# Design review: a nanobody against a LytTR-family DNA-binding domain from Emticicia

The target is the LytTR-family DNA-binding domain of a transcriptional regulator from Emticicia. Domains of this family bind DNA in bacterial gene regulation.

Target sequence: MEANLTIENTLVHVGGRKKLPTRNIINMDADENYTIITMNTGQKIIVATTLKKIEAKVTDFKNFVRVNKSTILNTDYARLHENTFVLPDKRVVEFSRRKWKKFQTTIAQQAS

The binder is a nanobody, a single antibody domain that reaches its target mainly through three loops, CDR1 to CDR3. Residues are numbered sequentially along each chain.

Starting design: QVQLQESGGGSVQAGGSLTLSCAASGYDSFFSVMGWFRQAPGKENEGVAAITNIFGRTTYADSVKGRFTISRDNAKDTVYLRMNSLKPEDTAIYYCASWPGLEIARREPAYWGQGTQVTVSS

Modelled complex:
């Protein structure tokens, strides 16, 4: 099979002098002043960078969504079910009310 | 469990247009990545286009860029391939396919359709 299709492979700075490929990140969770990054391999990477700072670094990649105060996820790995995302490990992440409203607006604009 | 059903294939003269459809059904029909492959007589399979679910990020083979457009209607679980400016070398069986993740270049699709013939005459 010829390998001629590639979905974006861009590196993003996540703190601690680490660059990670955006296509390999499933989700990122706040843990006090740290962020735990879950990779598509199952590996967890801990960085001393707040989720808010990381959100600013991934804002240009439209597939990343801040769902609530605790979680940013990569929608390429997630299933939307009502106001929740279901991750590959079956974890359910619920939108905060404000983030859900914003997300619905974003999706409606793409459908037009 | 999961079924992918292509439609819209046929014969057309060079310069013409066709739109292929791929309806997904069955268990877990909402896929992260869906796309199209094609196989011409005597050639290996070639990836044509792929699209992600929610935000519709796309990628195309160089040979079809600017001529083909992939799109997705998640409400209908259907993926479309609009093919414009068709050339005889686009003649192939076109297969709908789905992937469990973003590693489409290095992984085989999890599900394949049966294929639909596209024939472009000069």
């Amino acid at each position: 099979m010829e390998a001629n299709l590639t979905i974006e492979n861009t590196l993003v700075h996540v703190g601690g002098r680490k660059k990670l490929p955006t296509r390999n990140i499933i989700n990122m969770d706040a843990d006090e002043n740290y962020t735990i990054i879950t990779m598509n391999t199952g590996q967890k990477i801990i960085v001393a960078t707040t989720l808010k700072k990381i959100e600013a670094k991934v804002t240009d990649f439209k597939n990343f969504v801040r769902v609530n105060k605790s979680t940013i996820l990569n929608t390429d790995y997630a299933r939307l079910h009502e106001n929740t995302f279901v991750l590959p490990d079956k974890r359910v992440v619920e939108f905060s009310r404000r983030k859900w409203k914003k997300f619905q607006t974003t999706i409606a604009q793409q459908a037009s | 469990q999961v079924q992918l059903q292509e439609s819209g294939g046929g014969s057309v003269q060079a310069g013409g247009s066709l739109t292929l459809s791929c309806a997904a059904s069955g268990y877990d029909s909402f896929f992260s990545v869906m796309g199209w492959f094609r196989q011409a007589p005597g050639k290996e399979n070639e990836g044509v286009a792929a699209i992600t679910n929610i935000f519709g990020r796309t990628t195309y083979a160089d040979s079809v860029k600017g001529r083909f457009t992939i799109s997705r209607d998640n409400a209908k679980d259907t993926v479309y391939l609009r093919m414009n400016s068709l050339k005889p070398e686009d003649t192939a069986i076109y297969y709908c396919a789905s992937w469990p993740g973003l590693e489409i270049a290095r992984r085989e699709p999890a599900y394949w359709g049966q294929g639909t013939q596209v024939t472009v005459s000069s």

The poses and outcomes below all come from a structural model; they are plausible predictions that no experiment has confirmed.

In the starting pose, CDR2 lay at the centre. Its Phe55 sat among the target's Lys62, Asn63, Val65, Thr75, Phe103 and Ile107, while Ile54 rested on Thr75, Phe85 and Phe103. Arg57 paired with the target's Asp76, and the Asn53 side chain hydrogen-bonded to the backbone of Ala78. In CDR1, Asp28 formed a salt bridge with the target's Arg79, and Ser32 hydrogen-bonded to the backbone of Asp76. CDR3 added Leu102 against Tyr77 and Ile104 against Ile7. This was the first working design.

Trial 1. The change was Phe30→Gly in CDR1. It was predicted to leave binding about the same, so the working design stayed as it was. Phe30 had lain against the target's Arg79, and glycine kept only a trace of that contact. The binder's Ile54 gained a contact with Leu80, which may have offset the loss.

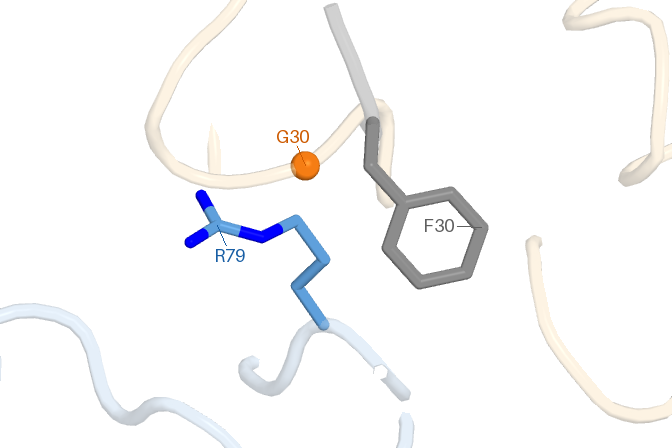
Phe30→Gly beside the target's Arg79, with the old side chain in gray, the new one in orange and the target residue in blue. These views use one predicted model apiece and draw its polar contacts as dashes; the text goes by what most predictions agree on, which may be fewer bonds.

Trial 2. Two neighbours in CDR2 changed together, Ile54→Trp + Phe55→Asn. The pair was predicted to diminish binding, and the working design was kept. The model could no longer place the binder with confidence, so the new contacts cannot be read. Asparagine is polar and probably suited Phe55's largely greasy surroundings poorly, but the trial does not separate the two changes.

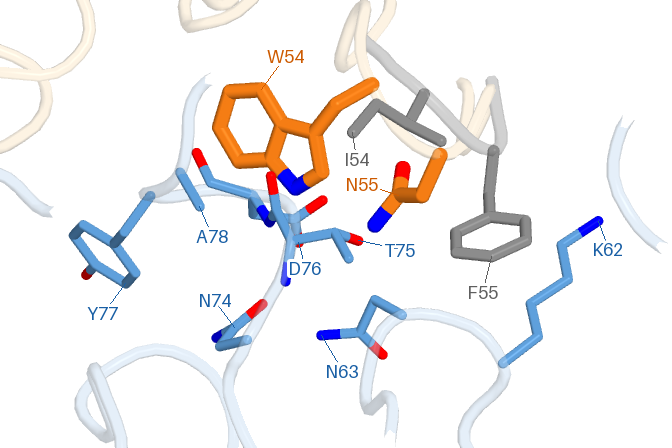
Ile54→Trp + Phe55→Asn near the target's Lys62, Asn63, Thr75, Asp76 and Ala78.

Trial 3. Phe30→Gly returned, now with a second CDR1 change: Phe30→Gly + Ser32→Leu. The pair was predicted to boost binding and became the working design. Phe30's contact with Arg79 and Ser32's hydrogen bond to the backbone of Asp76 were both lost, and neither new residue held a lasting contact in their place. The contacts therefore do not explain the gain. Glycine alone had made little difference, which points to Leu32 or to the combination.

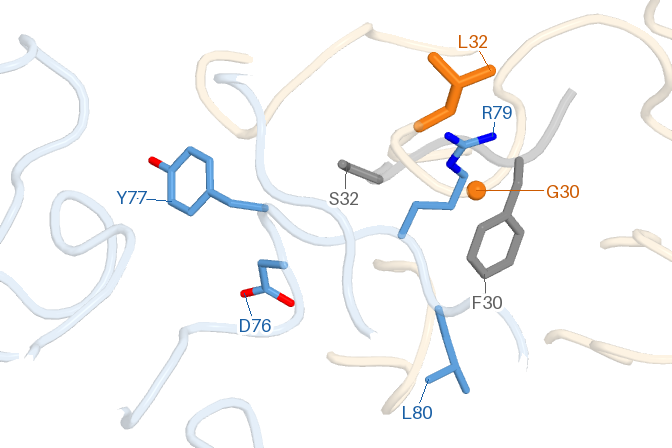
Phe30→Gly + Ser32→Leu near the target's Asp76, Tyr77, Arg79 and Leu80.

Trial 4. The changes were Arg57→Ile in CDR2 + Ile104→Val in CDR3. Together they were predicted to diminish binding, and the working design stood. Arg57 had paired with the target's Asp76, hydrogen-bonded to the backbone of Glu8 and lain along Asn63; isoleucine only grazed Arg23. Ile104 had covered Leu5, Thr6 and Ile7, and valine lost all three. An uncharged side chain cannot replace a salt bridge, a likely part of the cost, though the shares remain unknown.

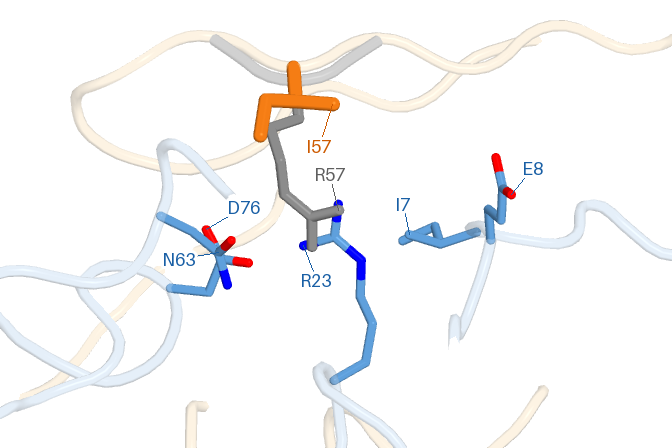
Arg57→Ile near the target's Ile7, Glu8, Arg23, Asn63 and Asp76.

Trial 5. CDR2 and CDR3 each changed once, Phe55→Leu + Leu102→Thr. The pair was predicted to diminish binding and was not carried forward. Phe55 had filled a broad patch from Lys62 to Gln110, and Leu102 had touched Arg23, Asp76 and Tyr77. The new pose was too uncertain to show what replaced them. Leucine is smaller than phenylalanine and may have filled the patch less well, but threonine could share the blame.

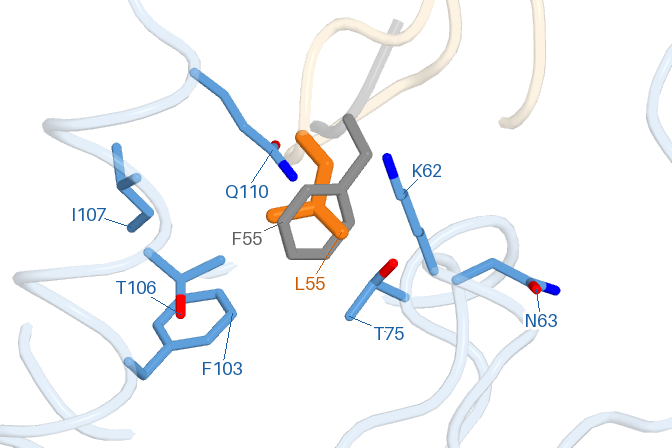
Phe55→Leu near the target's Lys62, Asn63, Thr75, Phe103, Thr106, Ile107 and Gln110.

Trial 6. The change was Asn53→Val in CDR2. It was predicted to diminish binding strongly, so the working design was retained. Asn53's side chain had hydrogen-bonded to the backbone of the target's Ala78. Valine's side chain cannot form such a bond, which probably mattered, as the model lost its confidence in the pose.

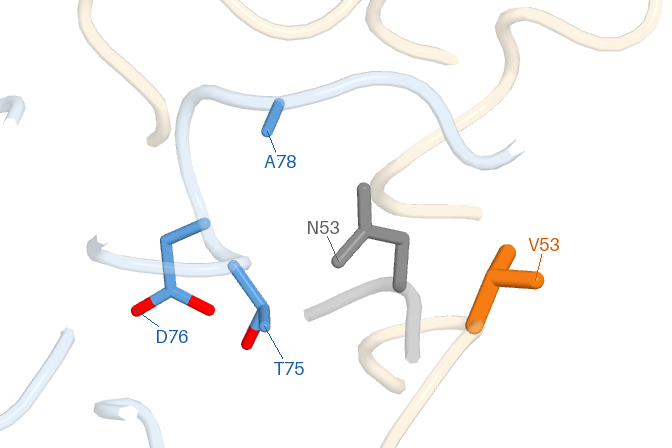
Asn53→Val near the target's Thr75, Asp76 and Ala78.

Trial 7. Ile54→Trp was tested by itself. It was predicted to diminish binding, leaving the working design in place. Tryptophan still met Thr75 and Phe85 and added Leu80, but gave up Phe103. Nearby, Asn53 lost its bond to the backbone of Ala78 and Phe55 lost Ile107, while Leu102 gained Asn40. The large side chain may have disturbed its neighbours.

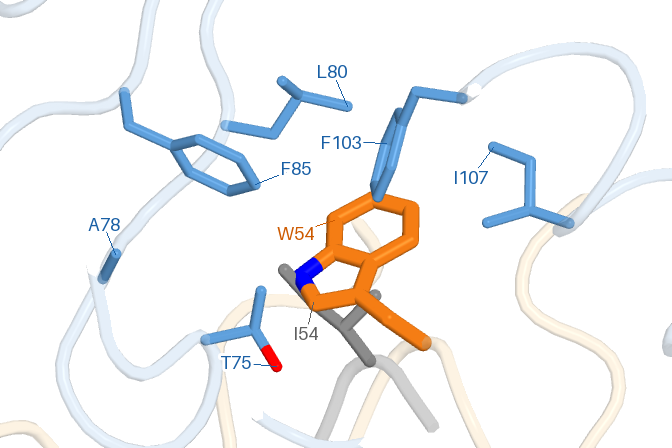
Ile54→Trp near the target's Thr75, Ala78, Leu80, Phe85, Phe103 and Ile107.

Trial 8. The change was Leu102→Phe in CDR3. It was predicted to diminish binding, and the working design was unchanged. Leu102 had rested on Arg23, Asp76 and Tyr77, whereas phenylalanine kept just a light touch on Tyr77. Thr59 also lost Thr6, although the binder's Tyr27 gained Arg79. The bulkier ring was perhaps too large for this spot.

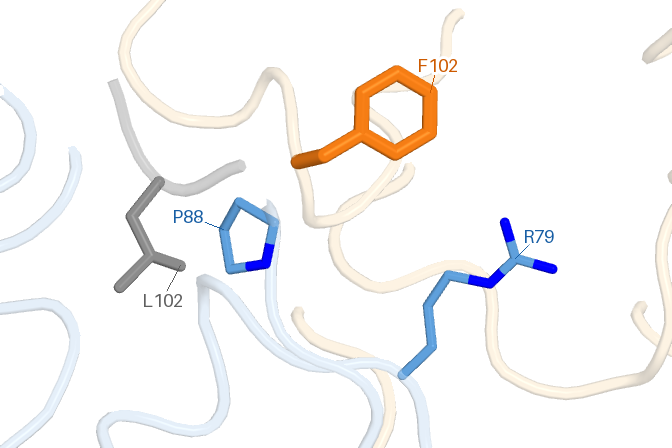
Leu102→Phe, shown with the target's Arg79 and Pro88.

Trial 9. Two CDR2 positions changed, Phe55→Tyr + Arg57→Leu. The pair was predicted to diminish binding strongly and was set aside. Phe55's wide packing and Arg57's salt bridge with Asp76 were both at stake, and no trustworthy pose emerged. Tyrosine adds a polar hydroxyl and leucine removes a positive charge; either could have hurt, and the trial cannot say which did.

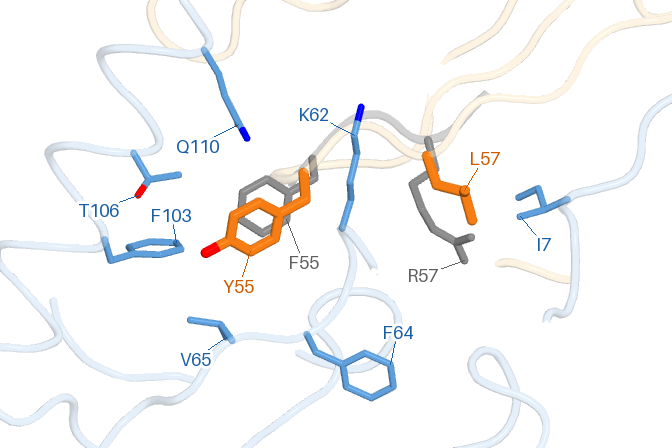
Phe55→Tyr + Arg57→Leu near the target's Ile7, Lys62, Val65, Phe103, Thr106 and Gln110.

Trial 10. Phe55→Trp changed the same CDR2 position alone. It was predicted to diminish binding strongly, and the working design remained. Phe55 had touched Lys62, Asn63, Val65, Thr75, Phe103, Ile107 and Gln110. With tryptophan the model found no placement it trusted, perhaps because the larger side chain did not fit among them.

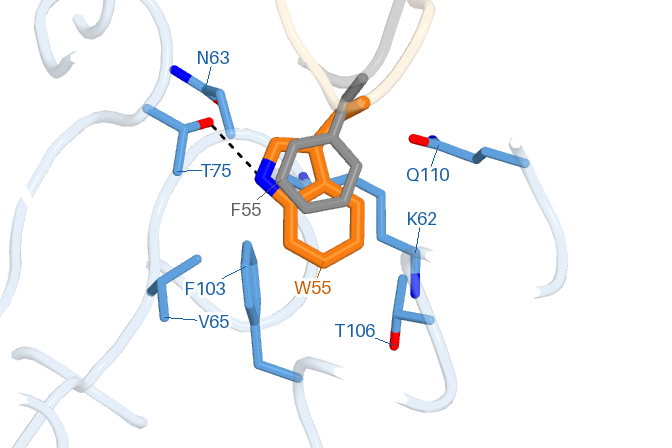
Phe55→Trp near the target's Lys62, Asn63, Val65, Thr75, Phe103, Thr106 and Gln110.

Trial 11. The change was Ile54→Lys in CDR2. It was predicted to diminish binding strongly, so nothing was carried forward. Ile54 had sat against Thr75, Phe85 and Phe103. Lysine would bring a positive charge to this mostly nonpolar site, a likely reason that the predicted pose became unreliable.

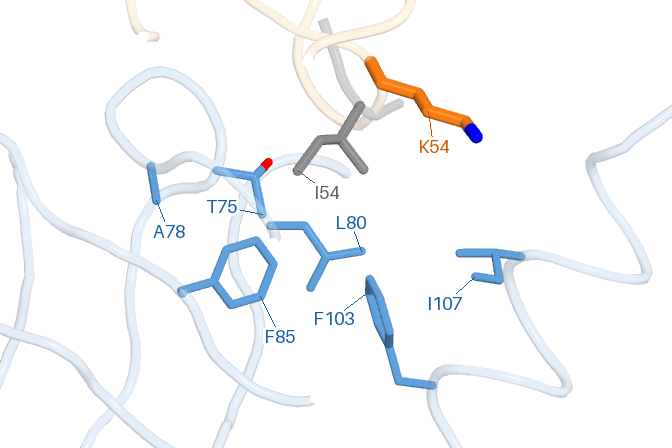
Ile54→Lys near the target's Thr75, Ala78, Leu80, Phe85, Phe103 and Ile107.

Trial 12. The change was Thr58→Asn, also in CDR2. It was predicted to boost binding and joined the working design. Position 58 made no lasting contact with the target before or after. The gains lay elsewhere: Asn53's side chain hydrogen-bonded to the backbone of Asp76, and the binder's Glu103 formed a salt bridge with Arg23. How the swap led to them is not clear from the contacts.

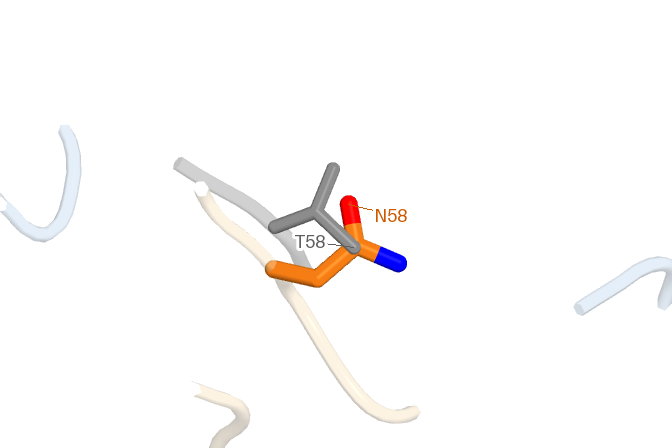
Thr58→Asn, with no target residue close enough to be drawn.

Trial 13. Arg57→Tyr tested this CDR2 position alone. It was predicted to diminish binding strongly, and the working design held. Arg57 had joined Asp76 by a salt bridge, the backbone of Glu8 by a hydrogen bond and Asn63 by packing. Tyrosine carries no positive charge to pair with Asp76, which fits the loss of a dependable pose.

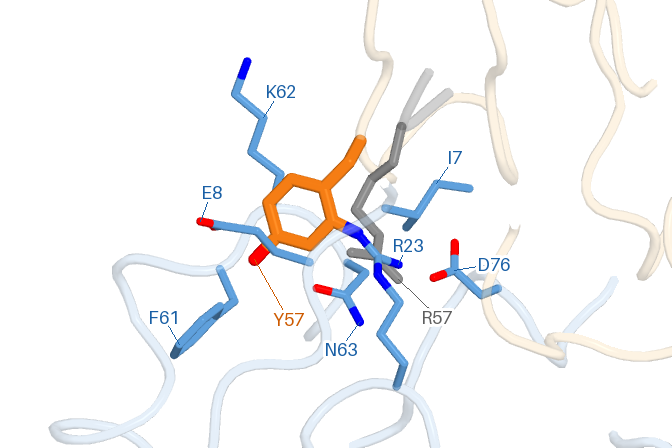
Arg57→Tyr near the target's Ile7, Glu8, Arg23, Lys62, Asn63 and Asp76.

Trial 14. The changes were Leu32→Arg in CDR1 + Arg57→Glu in CDR2. Together they were predicted to diminish binding strongly and were dropped. Leu32 had by now settled against the target's Tyr77, and Arg57 still paired with Asp76. Glutamate would set a negative charge near Asp76, where repulsion is likely, but Arg32 may have contributed to the uncertain pose.

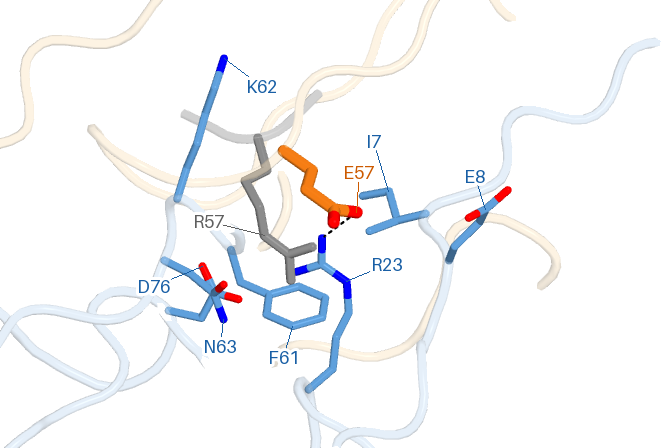
Arg57→Glu near the target's Ile7, Glu8, Arg23, Lys62, Asn63 and Asp76.

Trial 15. The change was Leu102→Pro in CDR3. It was predicted to boost binding and was carried forward. Proline kept the contacts with Arg23, Asp76 and Tyr77 and added Ile7. Glu103 gained a hydrogen bond to Asn40, and Gly47's backbone gained one to Asn4. Asn53's bond moved from the backbone of Asp76 to that of Thr75, and Phe55 lost Thr106. A compact nonpolar residue seems to suit this spot.

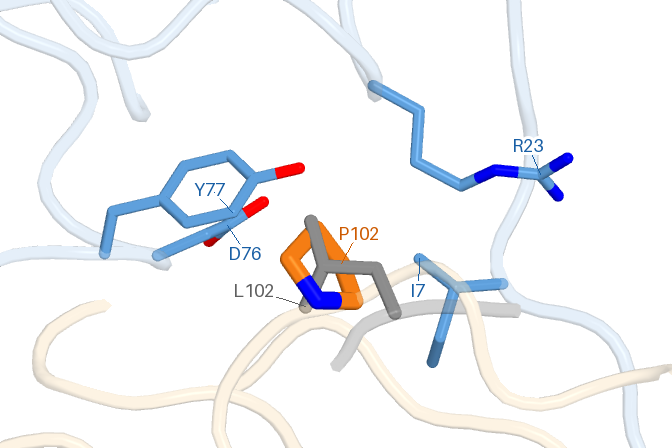
Leu102→Pro near the target's Ile7, Arg23, Asp76 and Tyr77.

Trial 16. The change was Ala50→Ser, at the start of CDR2. It was predicted to diminish binding strongly, and the working design stayed put. Ala50 had only brushed the target's Leu5, yet with serine the pose was no longer reliable. So slight a contact does not explain so large a drop.

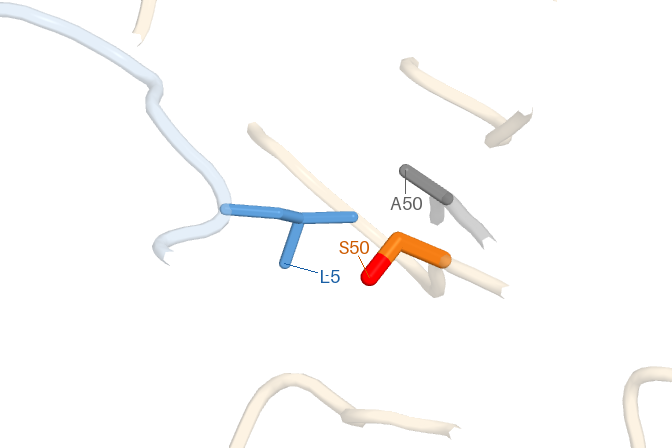
Ala50→Ser near the target's Leu5.

Trial 17. The change was Ser29→Phe in CDR1. It was predicted to boost binding and entered the working design. Ser29 had held no lasting contact, whereas phenylalanine lay against Arg79, Val86, Leu87 and Pro88, probably because its large nonpolar ring suits that surface. Asp28's backbone gained a hydrogen bond to Arg79, and Phe55 regained Thr106. Asn53's bond to the backbone of Thr75 and a bond from Phe55's backbone to Lys62 were lost.

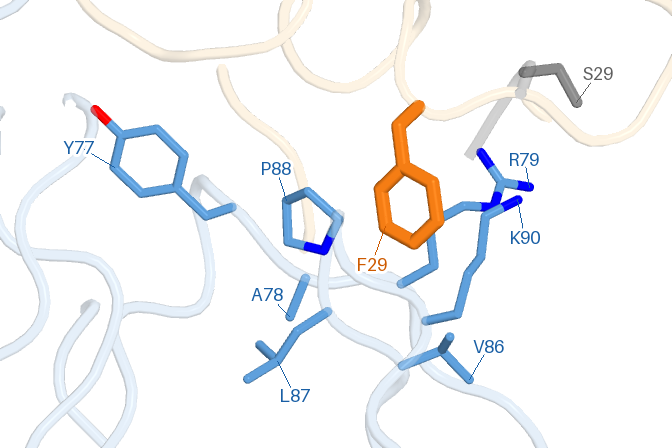
Ser29→Phe near the target's Tyr77, Arg79, Val86, Leu87, Pro88 and Lys90.

Trial 18. Ile54→Phe put another aromatic residue at this CDR2 position. It was predicted to diminish binding, so isoleucine was kept. Phenylalanine held Thr75, Phe85 and Phe103 and added Leu80 and Ile107, but Thr52 lost its hydrogen bond to Asp76. The extra packing did not pay, perhaps because the ring was too bulky here.

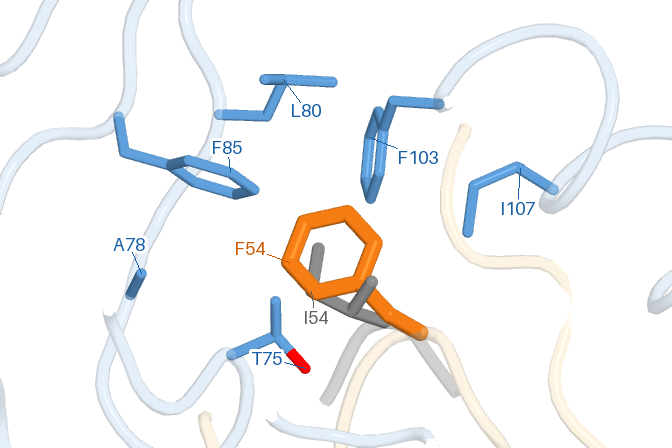
Ile54→Phe near the target's Thr75, Ala78, Leu80, Phe85, Phe103 and Ile107.

Trial 19. The change was Leu32→Tyr in CDR1. It was predicted to diminish binding, and leucine stayed. Leu32 had covered Tyr77 and Ala78, but tyrosine settled on neither. Asp28 regained its salt bridge with Arg79 and Phe31 reached Ala78, while Tyr27 and Phe29 both lost Arg79. Tyrosine's bulk or its polar hydroxyl may have been unwelcome.

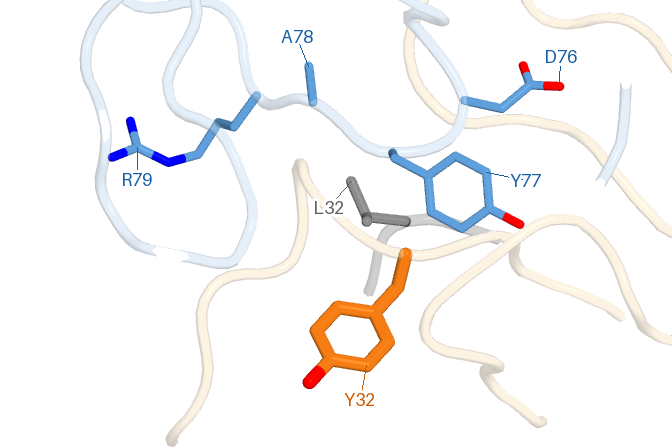
Leu32→Tyr near the target's Asp76, Tyr77, Ala78 and Arg79.

The best design overall was the working design from trial 17, carrying Ser29→Phe + Phe30→Gly + Ser32→Leu + Thr58→Asn + Leu102→Pro. It was predicted to bind far better than the start, in a confidently modelled pose.

Final design: QVQLQESGGGSVQAGGSLTLSCAASGYDFGFLVMGWFRQAPGKENEGVAAITNIFGRNTYADSVKGRFTISRDNAKDTVYLRMNSLKPEDTAIYYCASWPGPEIARREPAYWGQGTQVTVSS

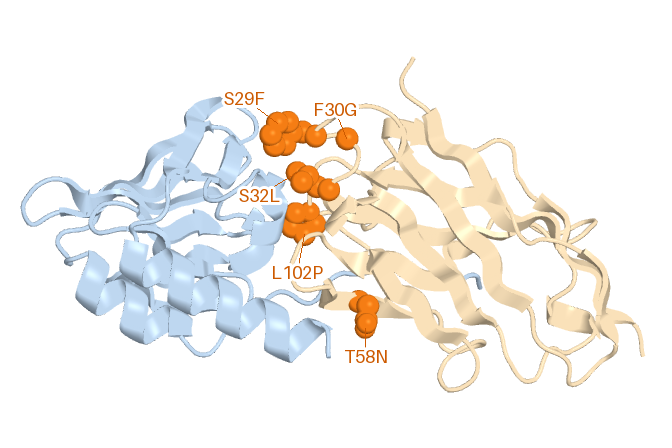
The whole final complex, with the target in pale blue, the binder in pale orange and the side chains that differ from the start as orange spheres.

What this target wants, according to the predictions, is a CDR2 loop held nearly as it began. They favor phenylalanine at 55, amid Lys62, Val65, Phe103 and Ile107: tryptophan alone fared much worse, and asparagine, leucine and tyrosine failed only in pairs. Position 54 favors isoleucine over larger aromatics or a charge. Position 57 favors arginine, facing Asp76; tyrosine failed alone, while isoleucine, leucine and glutamate failed alongside other changes. Asn53 should keep its polar side chain, and Ala50 is best left alone, though the reason is unclear.

Around that core, the predictions favor a large nonpolar ring at 29, over Val86, Leu87 and Pro88, and leucine rather than tyrosine at 32, near Tyr77 and Ala78. Glycine at 30 is tolerated. Proline suits 102 better than leucine or phenylalanine, and asparagine at 58 helps without touching the target. Above all, avoid oversized side chains at 54, 55 and 102, and avoid giving up the positive charge opposite Asp76.